Designing a minibinder against a Bacteroidota antitoxin

The target is a putative antitoxin of the TIGR02293 family, part of a toxin-antitoxin system from Bacteroidota. Its sequence, possibly a single domain of the protein, is: MKSSYPSKENLDFVNDAPTMYYSGNAAIPLNDLTSIQKMQIIKNGISKSYLETLKKATSLDYDSLADALSVTRATLINKKGAQKFSDQISEKIVSLADLYSFGYEVFEDKENFNKWMFLPNQALGGLAPFDIIDNYYGKEEVRNLIGRIAYGVYS

The binder is a helical protein of 67 residues, which starts as: GVEELREEIKSLSEQLMAYGEKLGNAKMFFSAFLIKIYFENVEDEEVKKAQIELLKKELEKAKAAAQ

The site combines a target loop, carrying I28, L30, N31 and L33, with a helical surface that includes Q37, Q40, I41, Y50, L54 and Y104. Binder helix 2 lies across both, while helix 3 meets the loop.

Each trial makes one or more swaps in the parent sequence, meaning the best binder so far, and is compared with it. All structures and outcomes here are predictions from a model, untested by experiment.

What does A50L do, putting a larger hydrophobic side chain on binder helix 3?

Prediction: It ranks about the same, and the parent sequence stays. Alanine only grazes target A27, and so does leucine, which suggests that the added bulk finds little to hold.

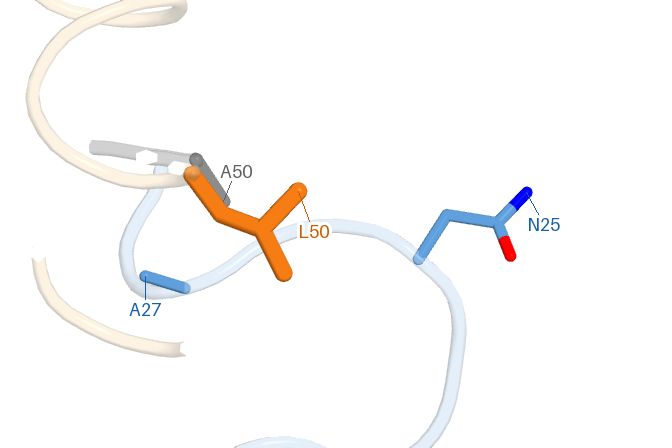
A50L is shown with target N25 and A27, with the old side chain gray, the new one orange and the target's residues blue. The close-ups each come from a single predicted structure, whose polar contacts are dashed; the text follows the consensus of the predictions, so the two can differ.

What happens when F33W enlarges an aromatic ring on binder helix 2?

Prediction: The design ranks far better and becomes the parent sequence. Phenylalanine rests against target Y50 and T53, and tryptophan keeps both while reaching L54 and A97. The larger ring probably fills a mostly hydrophobic recess more completely.

Its neighbors adjust as well. Binder K36 now meets target Y50, binder E40 hydrogen bonds to that tyrosine, and binder I37 reaches target I46. In exchange, binder F30 leaves target A57 and binder L34 leaves target Y50.

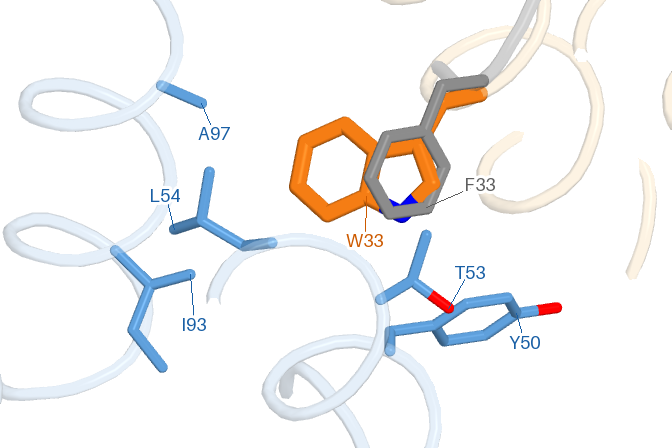
F33W is shown among target Y50, T53, L54, I93 and A97.

How does L16Y+F30Y+S31M fare, with one swap on helix 1 and two on helix 2?

Prediction: This trial ranks far worse and is dropped. Binder Y16 leans on target L30, which leucine only brushed, and binder M31 extends serine's contact with target L30 to N31, D32 and L33. Binder Y30 gains a hydrogen bond to target D98 but loses phenylalanine's contacts with target L54 and Y104. Trading hydrophobic packing for a polar bond may be costly, although the three swaps cannot be judged separately.

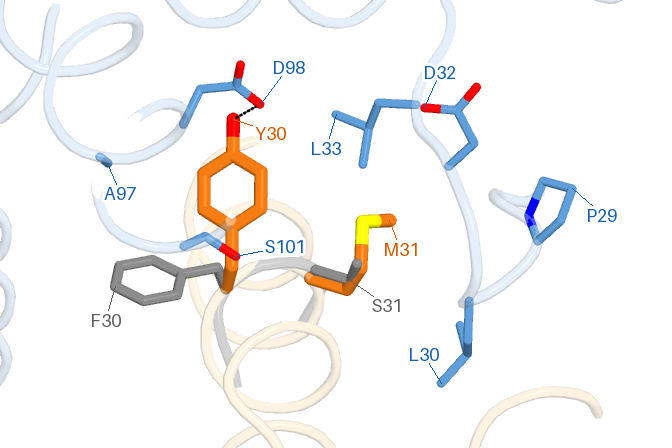
F30Y+S31M appears with target P29, L30, D32, L33, A97, D98 and S101.

Does it matter if E58V removes a charge from helix 3?

Prediction: The ranking is essentially unchanged, so the swap is not kept. Glutamate and valine both lie against target L30. Valine seems the more natural partner for a leucine, but neither that match nor new contacts elsewhere, such as binder L54 with target P29, brings a clear gain.

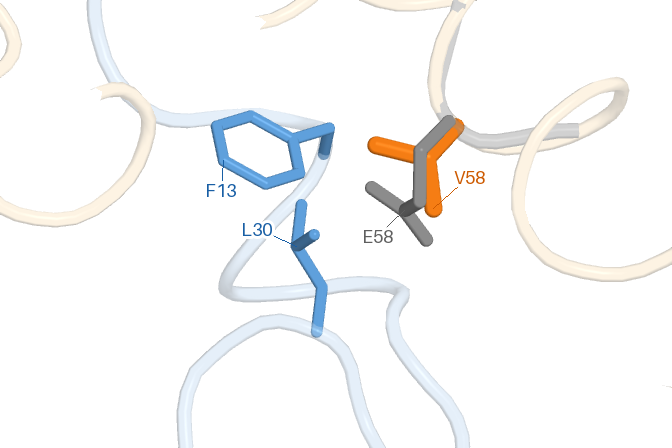
E58V is shown near target F13 and L30, with the old binder laid onto the new pose.

What about S31T+K36A+E58V, which joins that swap to two on helix 2?

Prediction: The combination ranks better, and all three swaps enter the parent sequence. Their partners are unchanged: binder positions 31 and 58 touch target L30, and position 36 touches target Y50. Nearby, binder W33 adds a hydrogen bond to the backbone of target Y50 and reaches target I93, while binder E40 exchanges its hydrogen bond to target Y50 for a salt bridge with target K84.

Removing the binder's lysine may free E40 for that pairing, and threonine's methyl group may suit the target leucine. E58V alone made no clear difference, but no single swap can take the credit.

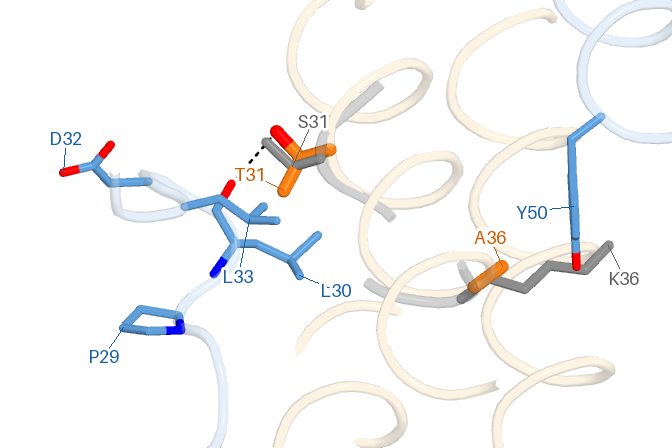
S31T+K36A appears with target P29, L30, D32, L33 and Y50.

What follows from Y38T, which puts a small, branched residue late in helix 2?

Prediction: It ranks far worse, and tyrosine stays. The ring lies across target Q37, Q40 and I41, whereas threonine meets only target I28. The binder shifts, and new contacts, including a salt bridge from binder K61 to target D16, do not compensate. Threonine is probably too short to cover that helical patch.

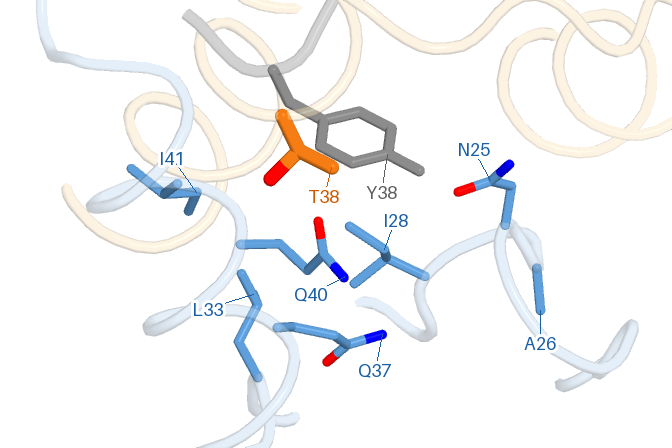
Y38T is shown with target residues including I28, Q37, Q40 and I41.

And Y38N, which offers a polar amide at the same position?

Prediction: This ranks worse than the parent sequence and is set aside. Asparagine keeps target I41 and picks up I28, but loses Q37 and Q40 as the pose moves. A small polar group seems a poor substitute for the ring's broad nonpolar surface.

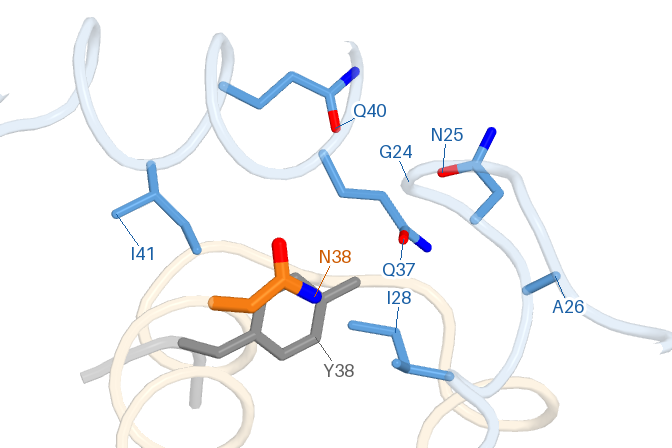
Y38N appears with target G24, N25, A26, I28, Q37, Q40 and I41.

Where does F30V+W33L+V42Q land, making two helix 2 aromatics aliphatic and a loop residue polar?

Prediction: It ranks far worse, and none of it is carried forward. Binder V30 loses target L54. Binder L33 lacks tryptophan's hydrogen bond to the target backbone and its reach to target I93 and A97. Binder Q42 skims target Q40, where valine had no lasting partner. The pose shifts, and the salt bridge from binder E40 to target K84 disappears. Underfilling at binder positions 30 and 33 is a plausible cause, though neither swap is isolated.

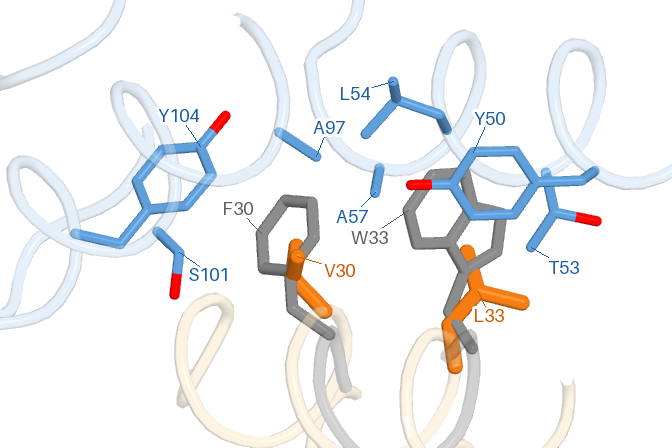
F30V+W33L is shown among target Y50, T53, L54, A57, A97, S101 and Y104.

How does the loop after helix 2 respond to N41S?

Prediction: The design ranks level with the parent sequence, which is retained. Asparagine sits against target N44, while the shorter serine hardly reaches it. New hydrogen bonds, from binder E40 to target N44 and from binder E14 to target Y50, may offset that loss.

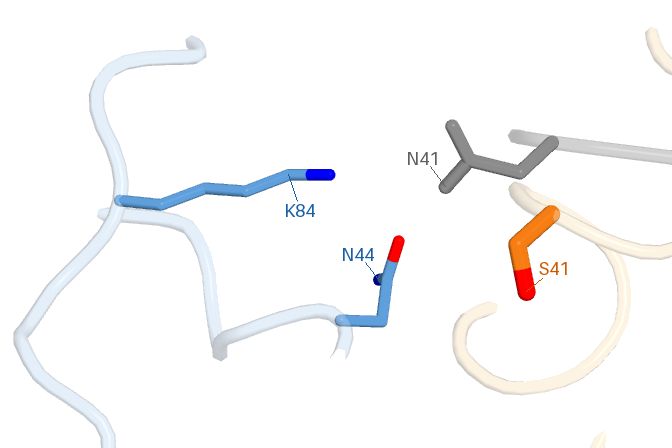
N41S appears beside target N44 and K84.

What comes of K10R+L34V+A36I, which keeps a charge on helix 1 and reshapes two hydrophobic residues on helix 2?

Prediction: The result ranks far worse and is discarded. Binder R10 hydrogen bonds to target Y50, which lysine only grazed. Binder position 34 still touches target L33 and I41, and position 36 still touches target Y50. Yet the pose moves, and binder K27 loses target E105. The contacts explain little here. Valine and isoleucine branch close to the backbone and might fit this helix awkwardly, but that is conjecture.

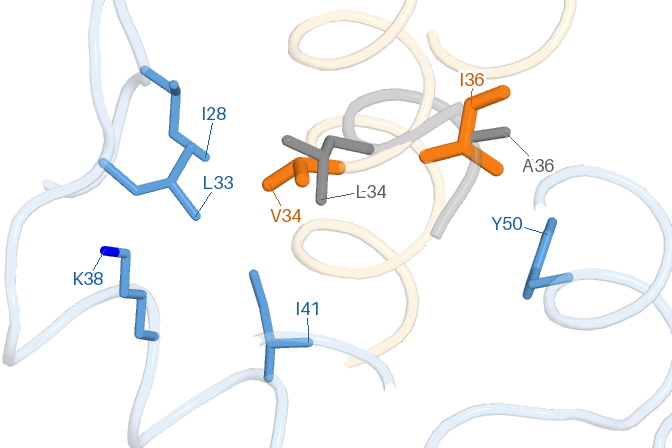
L34V+A36I is shown with target I28, L33, K38, I41 and Y50.

How about A26L+Y38H+A50L, which enlarges alanines on helices 2 and 3 and changes the ring at position 38?

Prediction: This ranks far worse, leaving the parent sequence in place. Before the swaps, binder A26 meets target Y104, binder Y38 covers target Q37, Q40 and I41, and binder A50 has no consistent partner. The variant cannot be placed reliably on the target, so its contacts are unknown. Crowding at position 26 and a smaller, more polar ring at 38 are both possible causes.

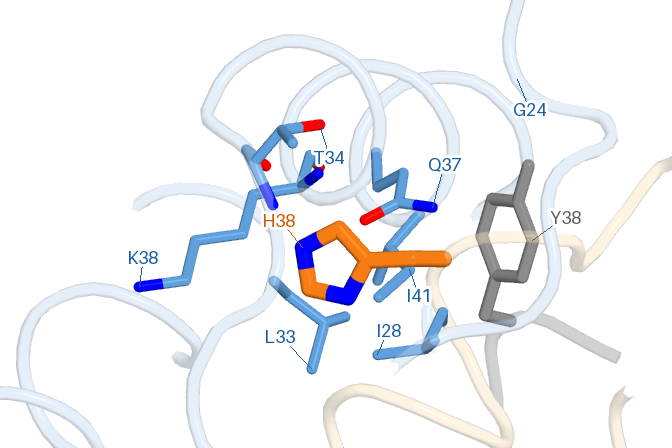
Y38H appears near target I28, L33, Q37 and I41, with the variant laid onto the earlier design's pose.

What if Y38L puts an aliphatic side chain in place of that ring?

Prediction: It ranks about the same, and the parent sequence keeps tyrosine. Leucine covers target Q37, Q40 and I41 just as tyrosine does. Taken with the other swaps here, this suggests that the position needs enough nonpolar bulk, and that neither the ring nor its hydroxyl is essential.

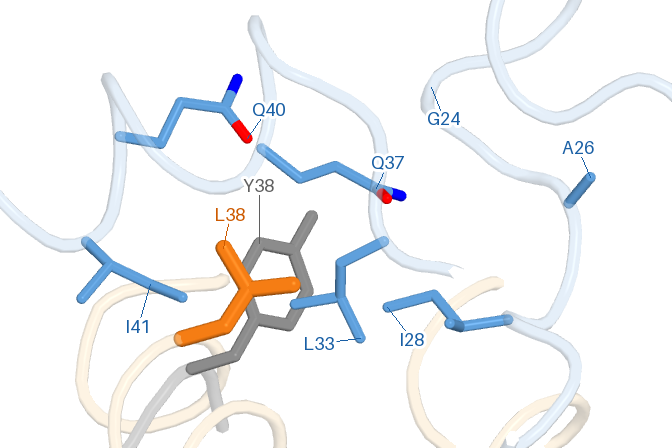
Y38L is shown with target G24, A26, I28, L33, Q37, Q40 and I41.

What does a large aromatic do on helix 3, in A50Y?

Prediction: The ranking hardly moves, and alanine stays. Tyrosine settles against target A27, where alanine had no stable contact, while binder K27 loses target E105. As with leucine alone at this position, extra bulk seems to offer little at the edge of the interface.

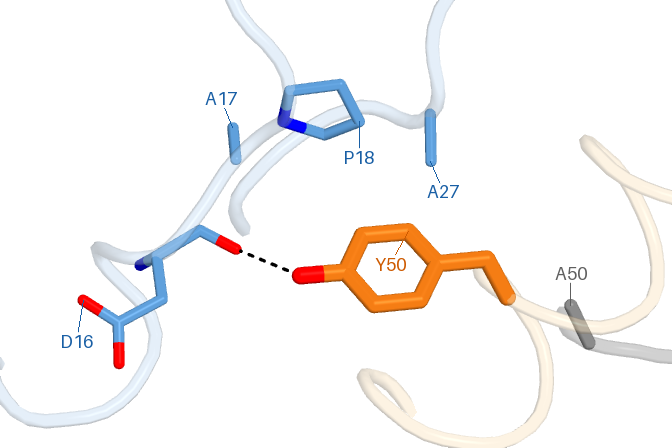
A50Y appears with target D16, A17, P18 and A27.

What is the effect of K27L, trading a charge for a hydrophobic group early in helix 2?

Prediction: The swap ranks far worse and is not kept. Lysine hydrogen bonds to the backbone of target N31 and lies against target E105, whereas leucine finds no regular partner. The binder shifts, and its E40, far along the helix, loses target Y50 and K84. The long, charged lysine may help hold the whole helix in position.

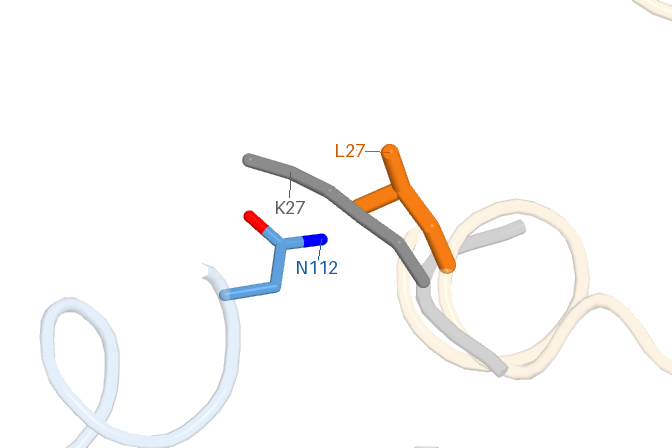
K27L is shown near target N112, with the old binder laid onto the new pose.

Does lengthening an acidic residue in the binder's loop, with D44E, change anything?

Prediction: It ranks on a par with the parent sequence, which stands. Aspartate has no persistent contact, while glutamate hydrogen bonds to target N25. The pose shifts, and binder Y38 gains hydrogen bonds to target N25 and the backbone of target A26. These bonds may do little more than replace bonds to water.

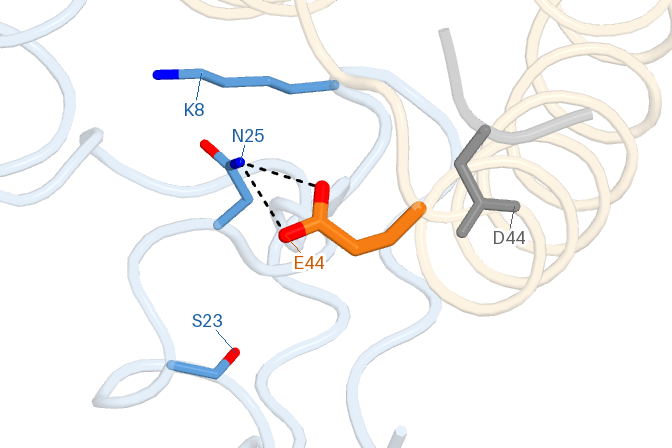
D44E appears with target K8, S23 and N25.

How does E40M fare, placing an uncharged side chain of similar length at the end of helix 2?

Prediction: Methionine ranks far worse, so glutamate remains. Glutamate rests on target Y50 and forms a salt bridge with target K84. Methionine cannot pair with that lysine and only brushes the tyrosine in a shifted pose. The charge pair probably helps secure this end of the helix.

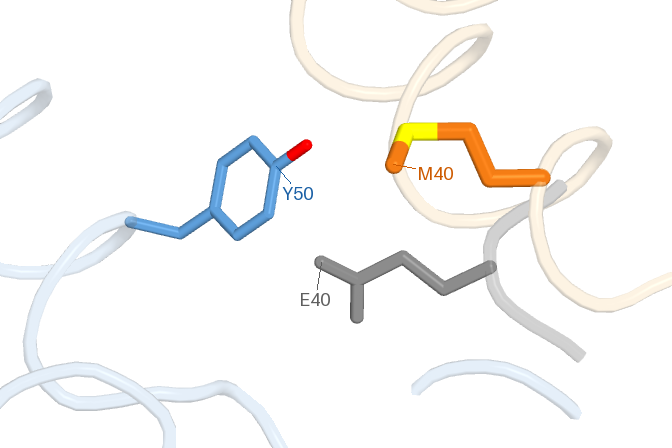
E40M is shown beside target Y50, with the old binder laid onto the new pose.

The best design overall carries S31T+F33W+K36A+E58V. It ranks far better than the starting design, and its interface is predicted with confidence. Its sequence is: GVEELREEIKSLSEQLMAYGEKLGNAKMFFTAWLIAIYFENVEDEEVKKAQIELLKKVLEKAKAAAQ

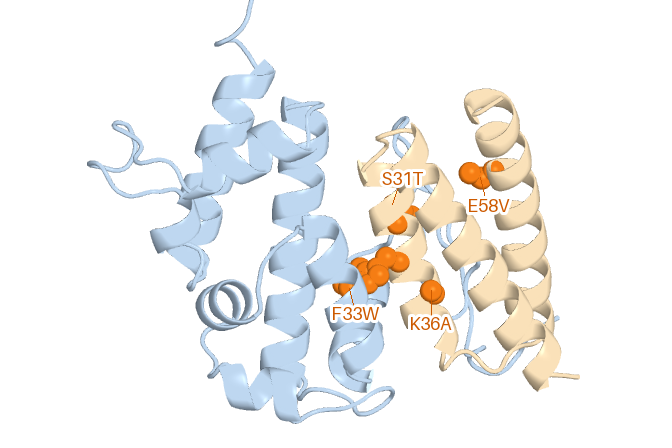
The whole final complex shows the target in pale blue and the binder in pale orange, with side chains that differ from the start as orange spheres.

What, then, does this target want from a binder? The predictions favor a hydrophobic face on helix 2, centered on a tryptophan at binder position 33 that reaches target Y50, T53, L54, I93 and A97. At binder position 38 they favor tyrosine or leucine, large and nonpolar enough to cover target Q37, Q40 and I41. Binder F30 and L34 complete this face, although they are only changed alongside other residues. Likewise, binder T31 and V58 against target L30, with binder A36 against target Y50, are favored as a set.

The predictions also favor a charged residue near each end of that helix: binder K27 for the backbone of target N31 and for target E105, and binder E40 for target K84. They argue against making either one hydrophobic, against small polar residues at binder position 38 and, less directly, against shrinking the aromatics at 30 and 33. Extra contacts at the rim, from binder positions 44 and 50, bring no clear predicted gain.